Researcher: The target is a hemerythrin-like domain-containing protein from Campylobacterota, possibly just one domain of it.

Target sequence: MIKEFMTEDHRACDNLYAPVEEAIGQGDFEKALELFTPFKEAMLKHFAMEEEVLFPKMEEFIGGGEGPTYVMRMEHAQIRSILDQMGEAITAKDKQKALGFGETFMIMTQQHNMKEEQILYTMAENLPLDKEKILHNMQEVKI

Starting minibinder, 63 residues: MELMIRVVREFRRVIKRLYPSSDEEAEAIIRAVARKNGVDLNSQRFRDLHEILMLMYRIMYGN

Here is the predicted structure of the unmutated complex.
Amino acid sequence: MIKEFMTEDHRACDNLYAPVEEAIGQGDFEKALELFTPFKEAMLKHFAMEEEVLFPKMEEFIGGGEGPTYVMRMEHAQIRSILDQMGEAITAKDKQKALGFGETFMIMTQQHNMKEEQILYTMAENLPLDKEKILHNMQEVKI
Amino acid sequence: MELMIRVVREFRRVIKRLYPSSDEEAEAIIRAVARKNGVDLNSQRFRDLHEILMLMYRIMYGN
Repeated sequence: MIKEFMTEDHRACDNLYAPVEEAIGQGDFEKALELFTPFKEAMLKHFAMEEEVLFPKMEEFIGGGEGPTYVMRMEHAQIRSILDQMGEAITAKDKQKALGFGETFMIMTQQHNMKEEQILYTMAENLPLDKEKILHNMQEVKI
Repeated sequence: MELMIRVVREFRRVIKRLYPSSDEEAEAIIRAVARKNGVDLNSQRFRDLHEILMLMYRIMYGN
């Protein structure tokens, strides 16, 4: 339930990124920026659903501080930084930098998403959480 | 609920201190923490805890 919803959101974000990378590769930076904006927004909403709703509820059971959700929050911060740098490179029409940050983004996000899909969301499903309420509240998150 | 929270948080503290390098080492710690807190290792409660605790270890250290 949480796992399926969040896994599908990962795929939705992946689908938004693919045409951004293609536009950068073609040197079409106006198109790349146009496509990048909704992609970055989707990524930030995904992180907000986790950081504002899912992770706090998990932390009621597993504790705050340096644990599983802390690891994910740190990776979110790293990915946000890469997204910012990618946007700057696209705006500057710097193809080499944009493609480089795009490659870093893909590697980090694939590893991050795999950990969430295989481990973290499975943990969330096994904790005594109000999963229906969590799903509802995540869908109400605003950026 | 109180017992689950206590065991889960104790396990987290122990693996942060000991840095178990394998599933087998983490398994031994799970059993030790559960026994220390009076959890019957043949119980459904232990099976539920074991799953949560192994997943926690793997995300923190399993790469």

Where does the binder sit?

Modeller: Its first helix lies against target residues E60 to E66 and P128. Its third helix covers target G67, P68 and a largely hydrophobic stretch from I119 to L127. All the structures and binding outcomes here come from computation, not measurement.

Researcher: Does binding get worse or better with L55Q?

Modeller: Better, the prediction says, so this candidate becomes the current lead. In helix 3, leucine touches target I119, T122 and M123, while glutamine keeps I119 and M123. Its amide may suit a spot near polar target N126.

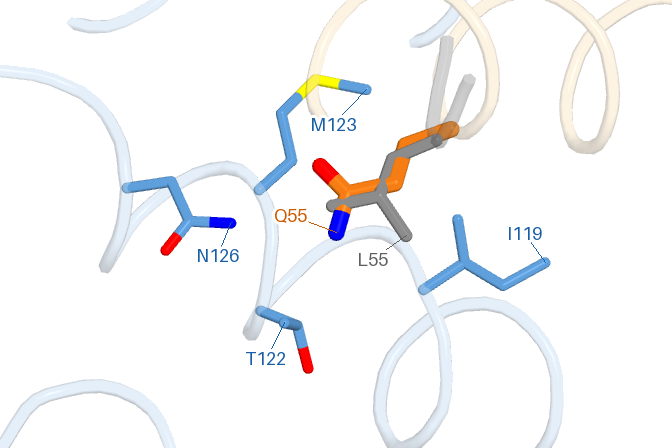
L55Q beside target I119, T122, M123 and N126, with the old side chain gray, the new one orange and target residues blue. Dashes in these pictures mark polar contacts in a single prediction; some don't hold up in repeat predictions, and the text doesn't count them.

Researcher: Does the I59Y variant bind more tightly than the current lead?

Modeller: No, it is predicted to bind far less tightly. The helix 3 isoleucine nestles among target P68, V71, I119 and L120. The tyrosine variant cannot be placed reliably, perhaps because this hydrophobic pocket has no room for a ring.

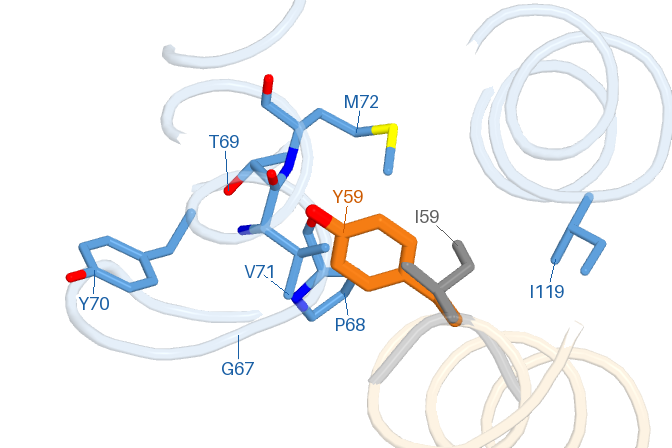
I59Y laid onto the earlier design's pose, near target P68, V71, M72 and I119.

Researcher: Help me understand how E51S with I59L affects recognition of the target.

Modeller: Predicted recognition looks essentially the same, so the lead stays. In helix 3, serine gives up glutamate's hydrogen bond to target N126. Leucine keeps target P68, I119 and L120 and trades V71 for K115, suggesting that a similarly sized aliphatic group fits.

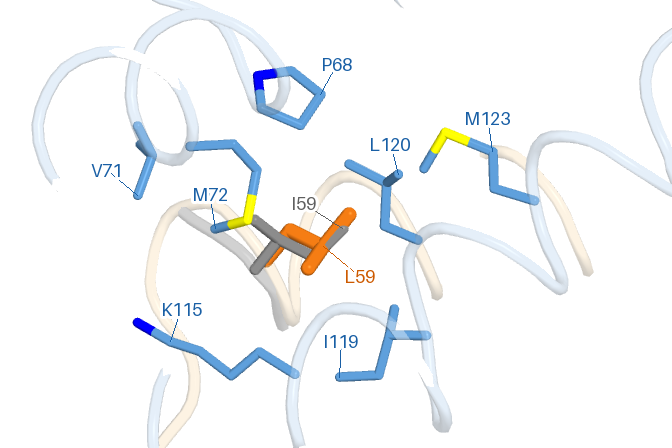
I59L among target P68, V71, K115, I119 and L120.

Researcher: Briefly: M1L with R12N, and binding?

Modeller: The pair is expected to impair it. At the binder's tip, leucine loses methionine's contacts with target F61 and P128. In helix 1, arginine hydrogen-bonds to the backbone of target I62, G63 and G64, whereas the shorter asparagine only grazes that region. Binder K16 also swaps its salt bridge with target E66 for a backbone hydrogen bond. Either replacement could be responsible.

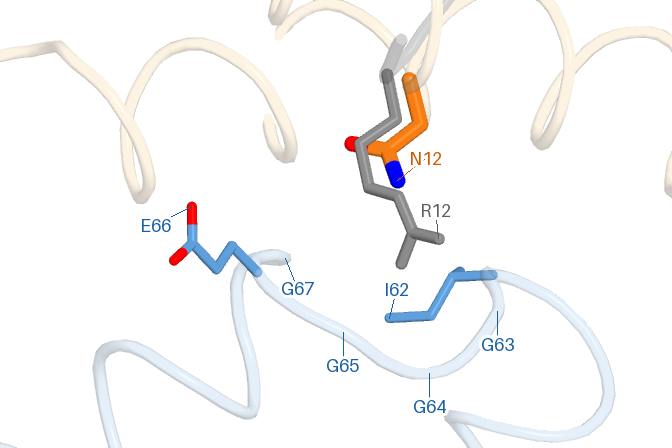
R12N beside target residues I62 to G67.

Researcher: Can you tell me whether binding gets worse or better with I5V?

Modeller: Most likely neither, as modelled, so isoleucine stays. Both side chains reach from helix 1 to target F61, which may be enough, although binder M1 and R9 shed some contacts.

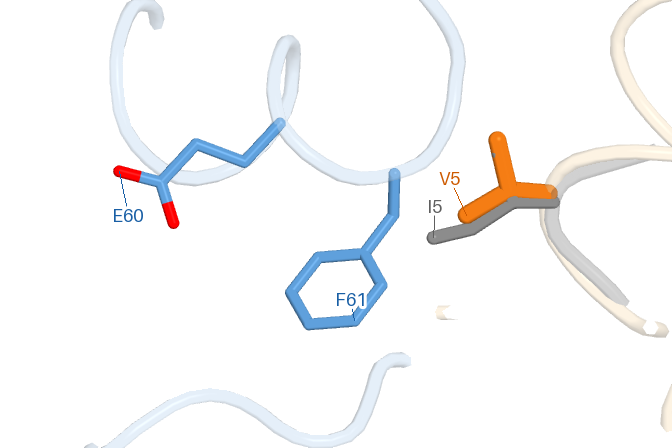
I5V beside target E60 and F61.

Researcher: Does I52E give tighter binding than the current lead?

Modeller: No, computed binding is far weaker, with no dependable bound arrangement. The helix 3 isoleucine only brushes target M123, N126 and L127, so lost contact explains little. Placing a charge against those mostly hydrophobic neighbours is probably costly.

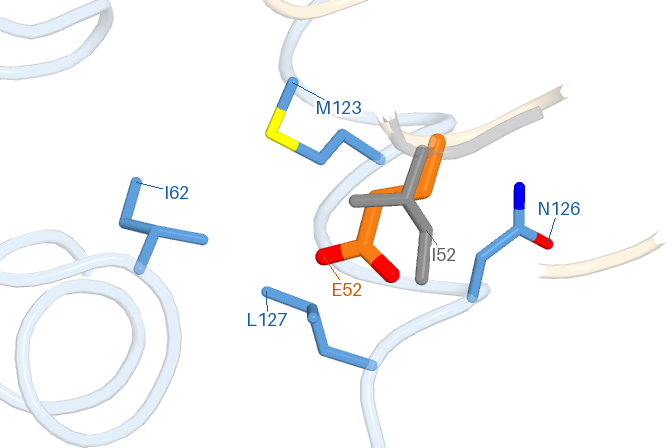
I52E laid onto the earlier design's pose, near target I62, M123, N126 and L127.

Researcher: I wonder what V8L does to recognition.

Modeller: Predicted recognition improves greatly, and this candidate becomes the current lead. Valine in helix 1 touches only target I62, while the longer leucine also reaches F61, plausibly filling a gap. Binder R9 gains a hydrogen bond to the backbone of target F61, though binder R12 loses those to target G63 and G64.

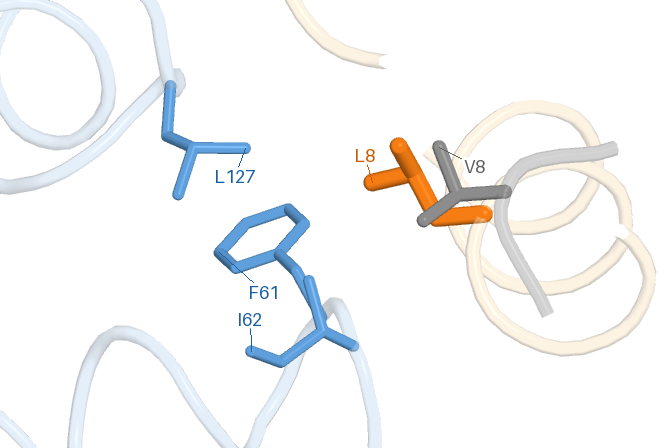
V8L beside target F61, I62 and L127.

Researcher: Briefly: L8I and binding?

Modeller: It impairs predicted binding. Isoleucine keeps target I62 but loses F61. It is the same size as leucine but branches nearer the backbone, so shape seems to matter here.

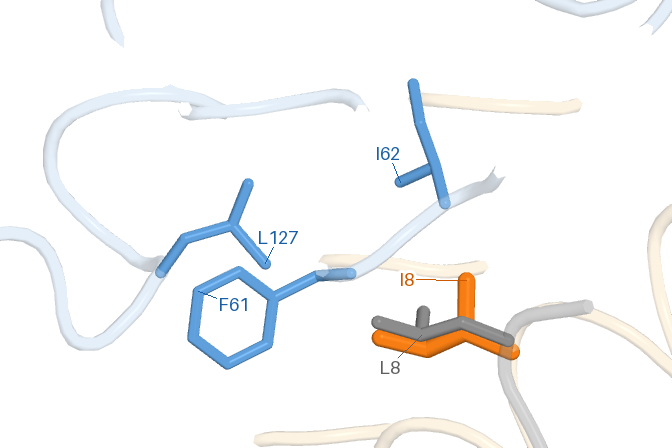
L8I beside target F61, I62 and L127.

Researcher: Is binding worse or better with M1N?

Modeller: Better, by the prediction, and the replacement is kept. Methionine touches target F61 and P128, and asparagine only F61. The contacts don't explain the gain.

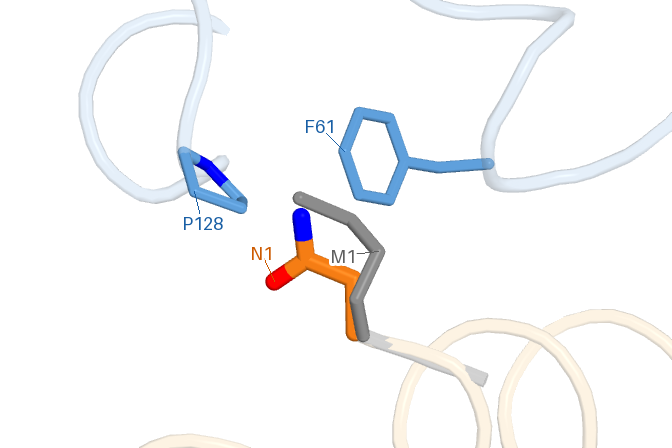
M1N beside target F61 and P128.

Researcher: Does the M60N variant hold the target more tightly than the current lead?

Modeller: No, less tightly, as modelled. Both residues rest on target G67 and P68 from helix 3, and asparagine adds hydrogen bonds to the backbone of target E66 and G67. These may not repay the cost of stripping water from the amide and giving up methionine's hydrophobic surface.

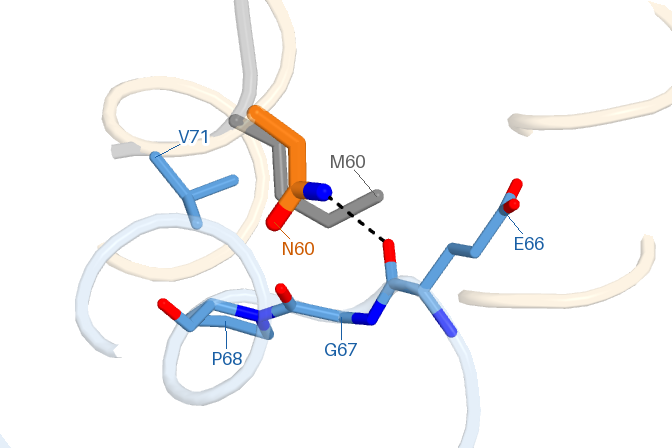
M60N beside target E66, G67, P68 and V71.

Researcher: How does R9Q affect recognition?

Modeller: Computed recognition looks essentially the same, and arginine stays. Glutamine loses the hydrogen bonds from helix 1 to the backbone of target E60 and F61, but still lies against I62 and G63. Those bonds appear dispensable.

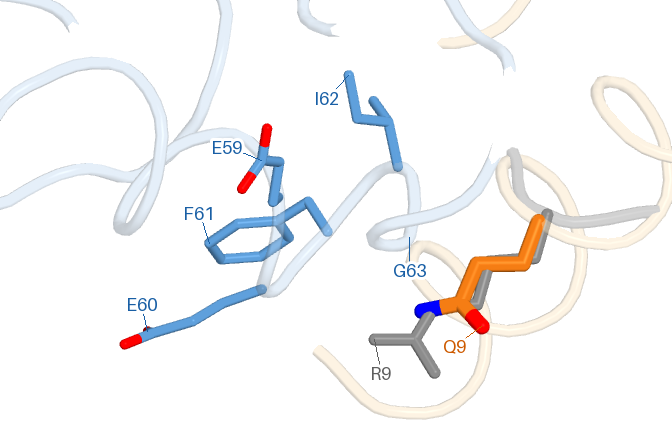
R9Q beside target residues E59 to G63.

Researcher: In short: Q55K and binding?

Modeller: It is predicted to impair it severely. In the current lead, glutamine touches target I119 and M123 and also hydrogen-bonds to N126. Lysine adds target T122 but loses that bond, and binder I52 and M56 lose touch with target M123. A full charge probably sits poorly on this hydrophobic patch.

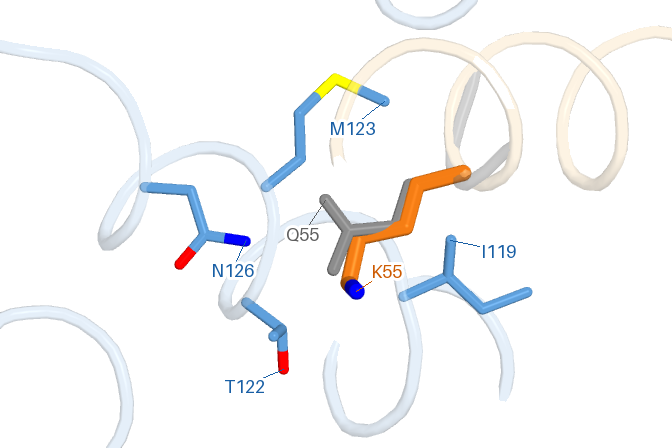
Q55K beside target I119, T122, M123 and N126.

Researcher: Does binding get worse or better with L8V?

Modeller: Worse, the prediction says. Returning to valine loses target F61, and binder R9 loses its hydrogen bonds to the target backbone. This supports the idea that position 8 should span both target F61 and I62.

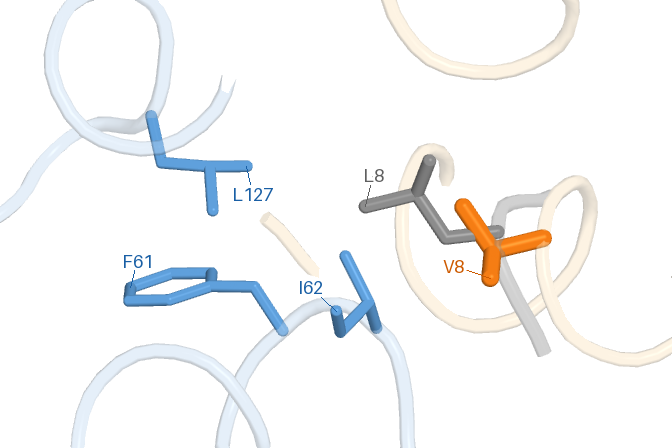
L8V beside target F61, I62 and L127.

Researcher: Does the I5A variant bind more tightly than the current lead?

Modeller: No, it is expected to bind less tightly. Alanine still meets target F61, but binder M4 and R9 lose their contacts with that residue. Since valine is tolerated, position 5 seems to need some minimum of hydrophobic bulk.

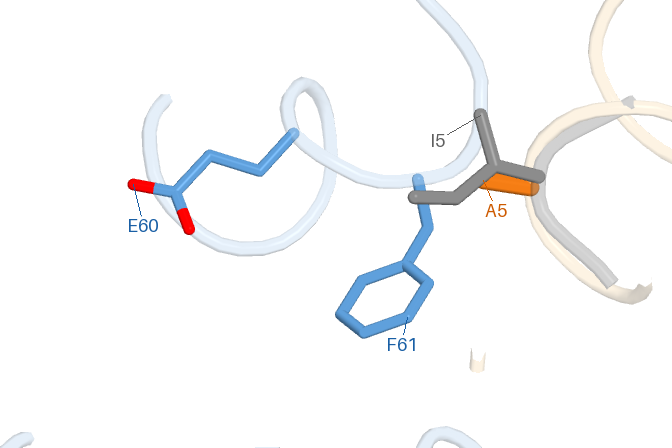
I5A beside target E60 and F61.

Researcher: Help me understand the effect of Y19R with R58L on recognition.

Modeller: Modelled recognition improves, and both replacements join the current lead. Binder position 19, in a loop, has no lasting target contact either way, and position 58 in helix 3 only skims target I119 before and after. The contacts offer no explanation, and neither replacement can be credited alone.

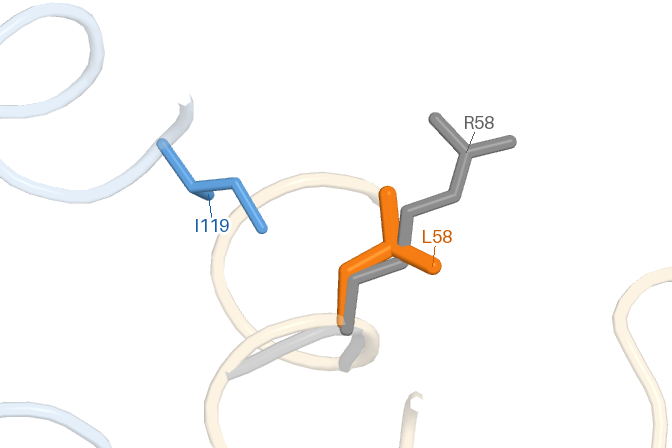
R58L beside target I119.

Researcher: Briefly: K16V with L53M, and binding?

Modeller: The pair improves predicted binding and is carried forward. Valine in helix 1 still touches target E66, without lysine's salt bridge. Position 53 in helix 3 makes no consistent target contact with either side chain. The salt bridge appears unnecessary, but the source of the gain is unclear.

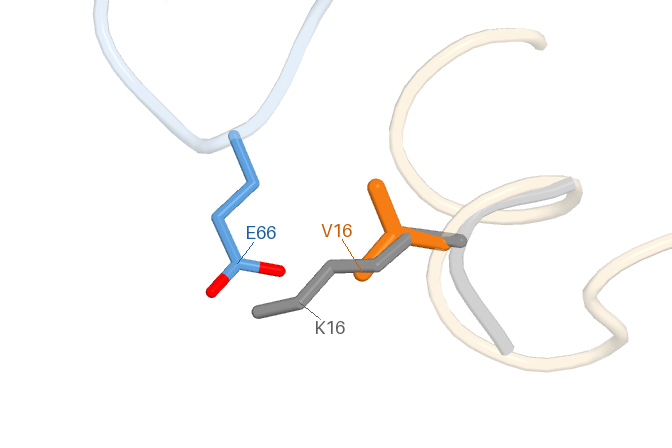
K16V beside target E66.

Researcher: Is binding worse or better with M56I and I59W together?

Modeller: Far worse, as computed. In helix 3, isoleucine at 56 keeps target I62 but trades P68 for M123. Tryptophan at 59 keeps target P68 and I119, loses L120 and reaches M72 and K115, while binder Q55 loses target I119. Crowding by the ring would agree with the tyrosine result, though M56I may contribute.

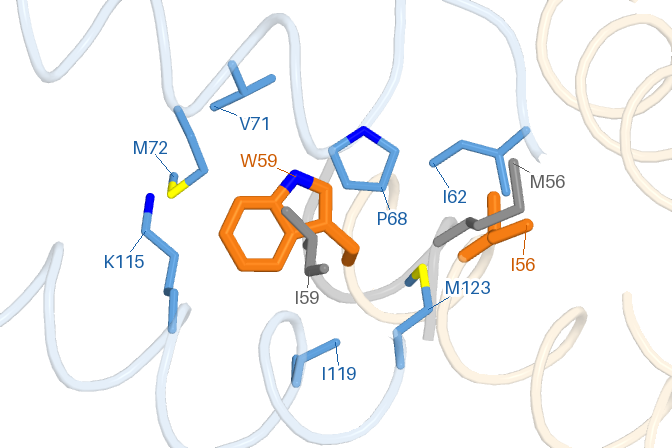
M56I and I59W among target I62, P68, M72, K115, I119 and M123.

Researcher: Does N1V with M60F bind more tightly than the current lead?

Modeller: No, far less tightly, by the prediction. Valine touches target F61 as asparagine does. Phenylalanine keeps target G67 but leaves P68 for E66 and V71. A rigid ring may follow this surface less well than flexible methionine, but the two effects cannot be separated.

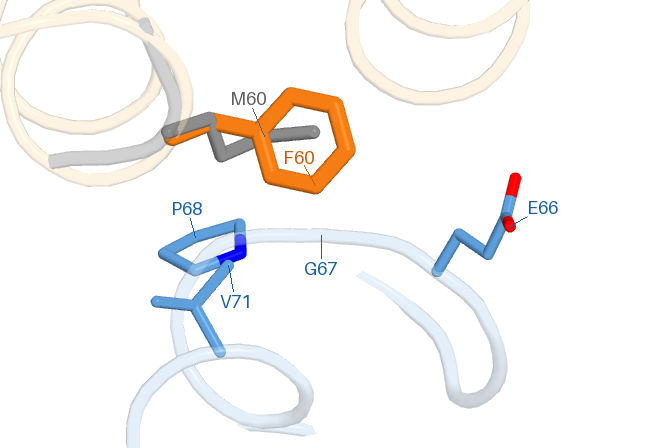
M60F beside target E66, G67, P68 and V71.

Researcher: Which candidate is best overall?

Modeller: The one carrying M1N, V8L, K16V, Y19R, L53M, L55Q and R58L. It is predicted to bind far better than the start, with a confidently modelled interface.

Its sequence: NELMIRVLREFRRVIVRLRPSSDEEAEAIIRAVARKNGVDLNSQRFRDLHEIMMQMYLIMYGN

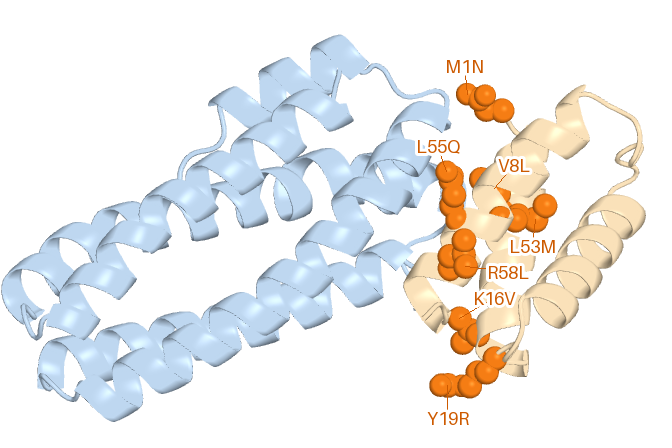
The whole final complex, with the target pale blue, the binder pale orange and side chains that differ from the start as orange spheres.

Researcher: What does this target want from a binder?

Modeller: The predictions favor closely fitted hydrophobic side chains on two helices. In helix 1, that means leucine at 8 near target F61 and I62, and isoleucine or valine at 5. Arginine at 12 bonds to the target backbone and seems worth keeping, though it is only replaced as part of a pair. Position 9 accepts glutamine, position 16 needs no salt bridge, and the tip does better with asparagine than methionine.

In helix 3, they favor isoleucine at 52 against target M123 and L127, methionines at 56 and 60 around target P68, and a medium aliphatic residue at 59 against target I119 and L120. Neutral, polar glutamine suits 55, beside target N126.

They argue against glutamate at 52, lysine at 55, alanine at 5, valine or isoleucine at 8, and asparagine at 60. Aromatic rings at 59 and 60 also look risky, although only tyrosine at 59 is assessed alone.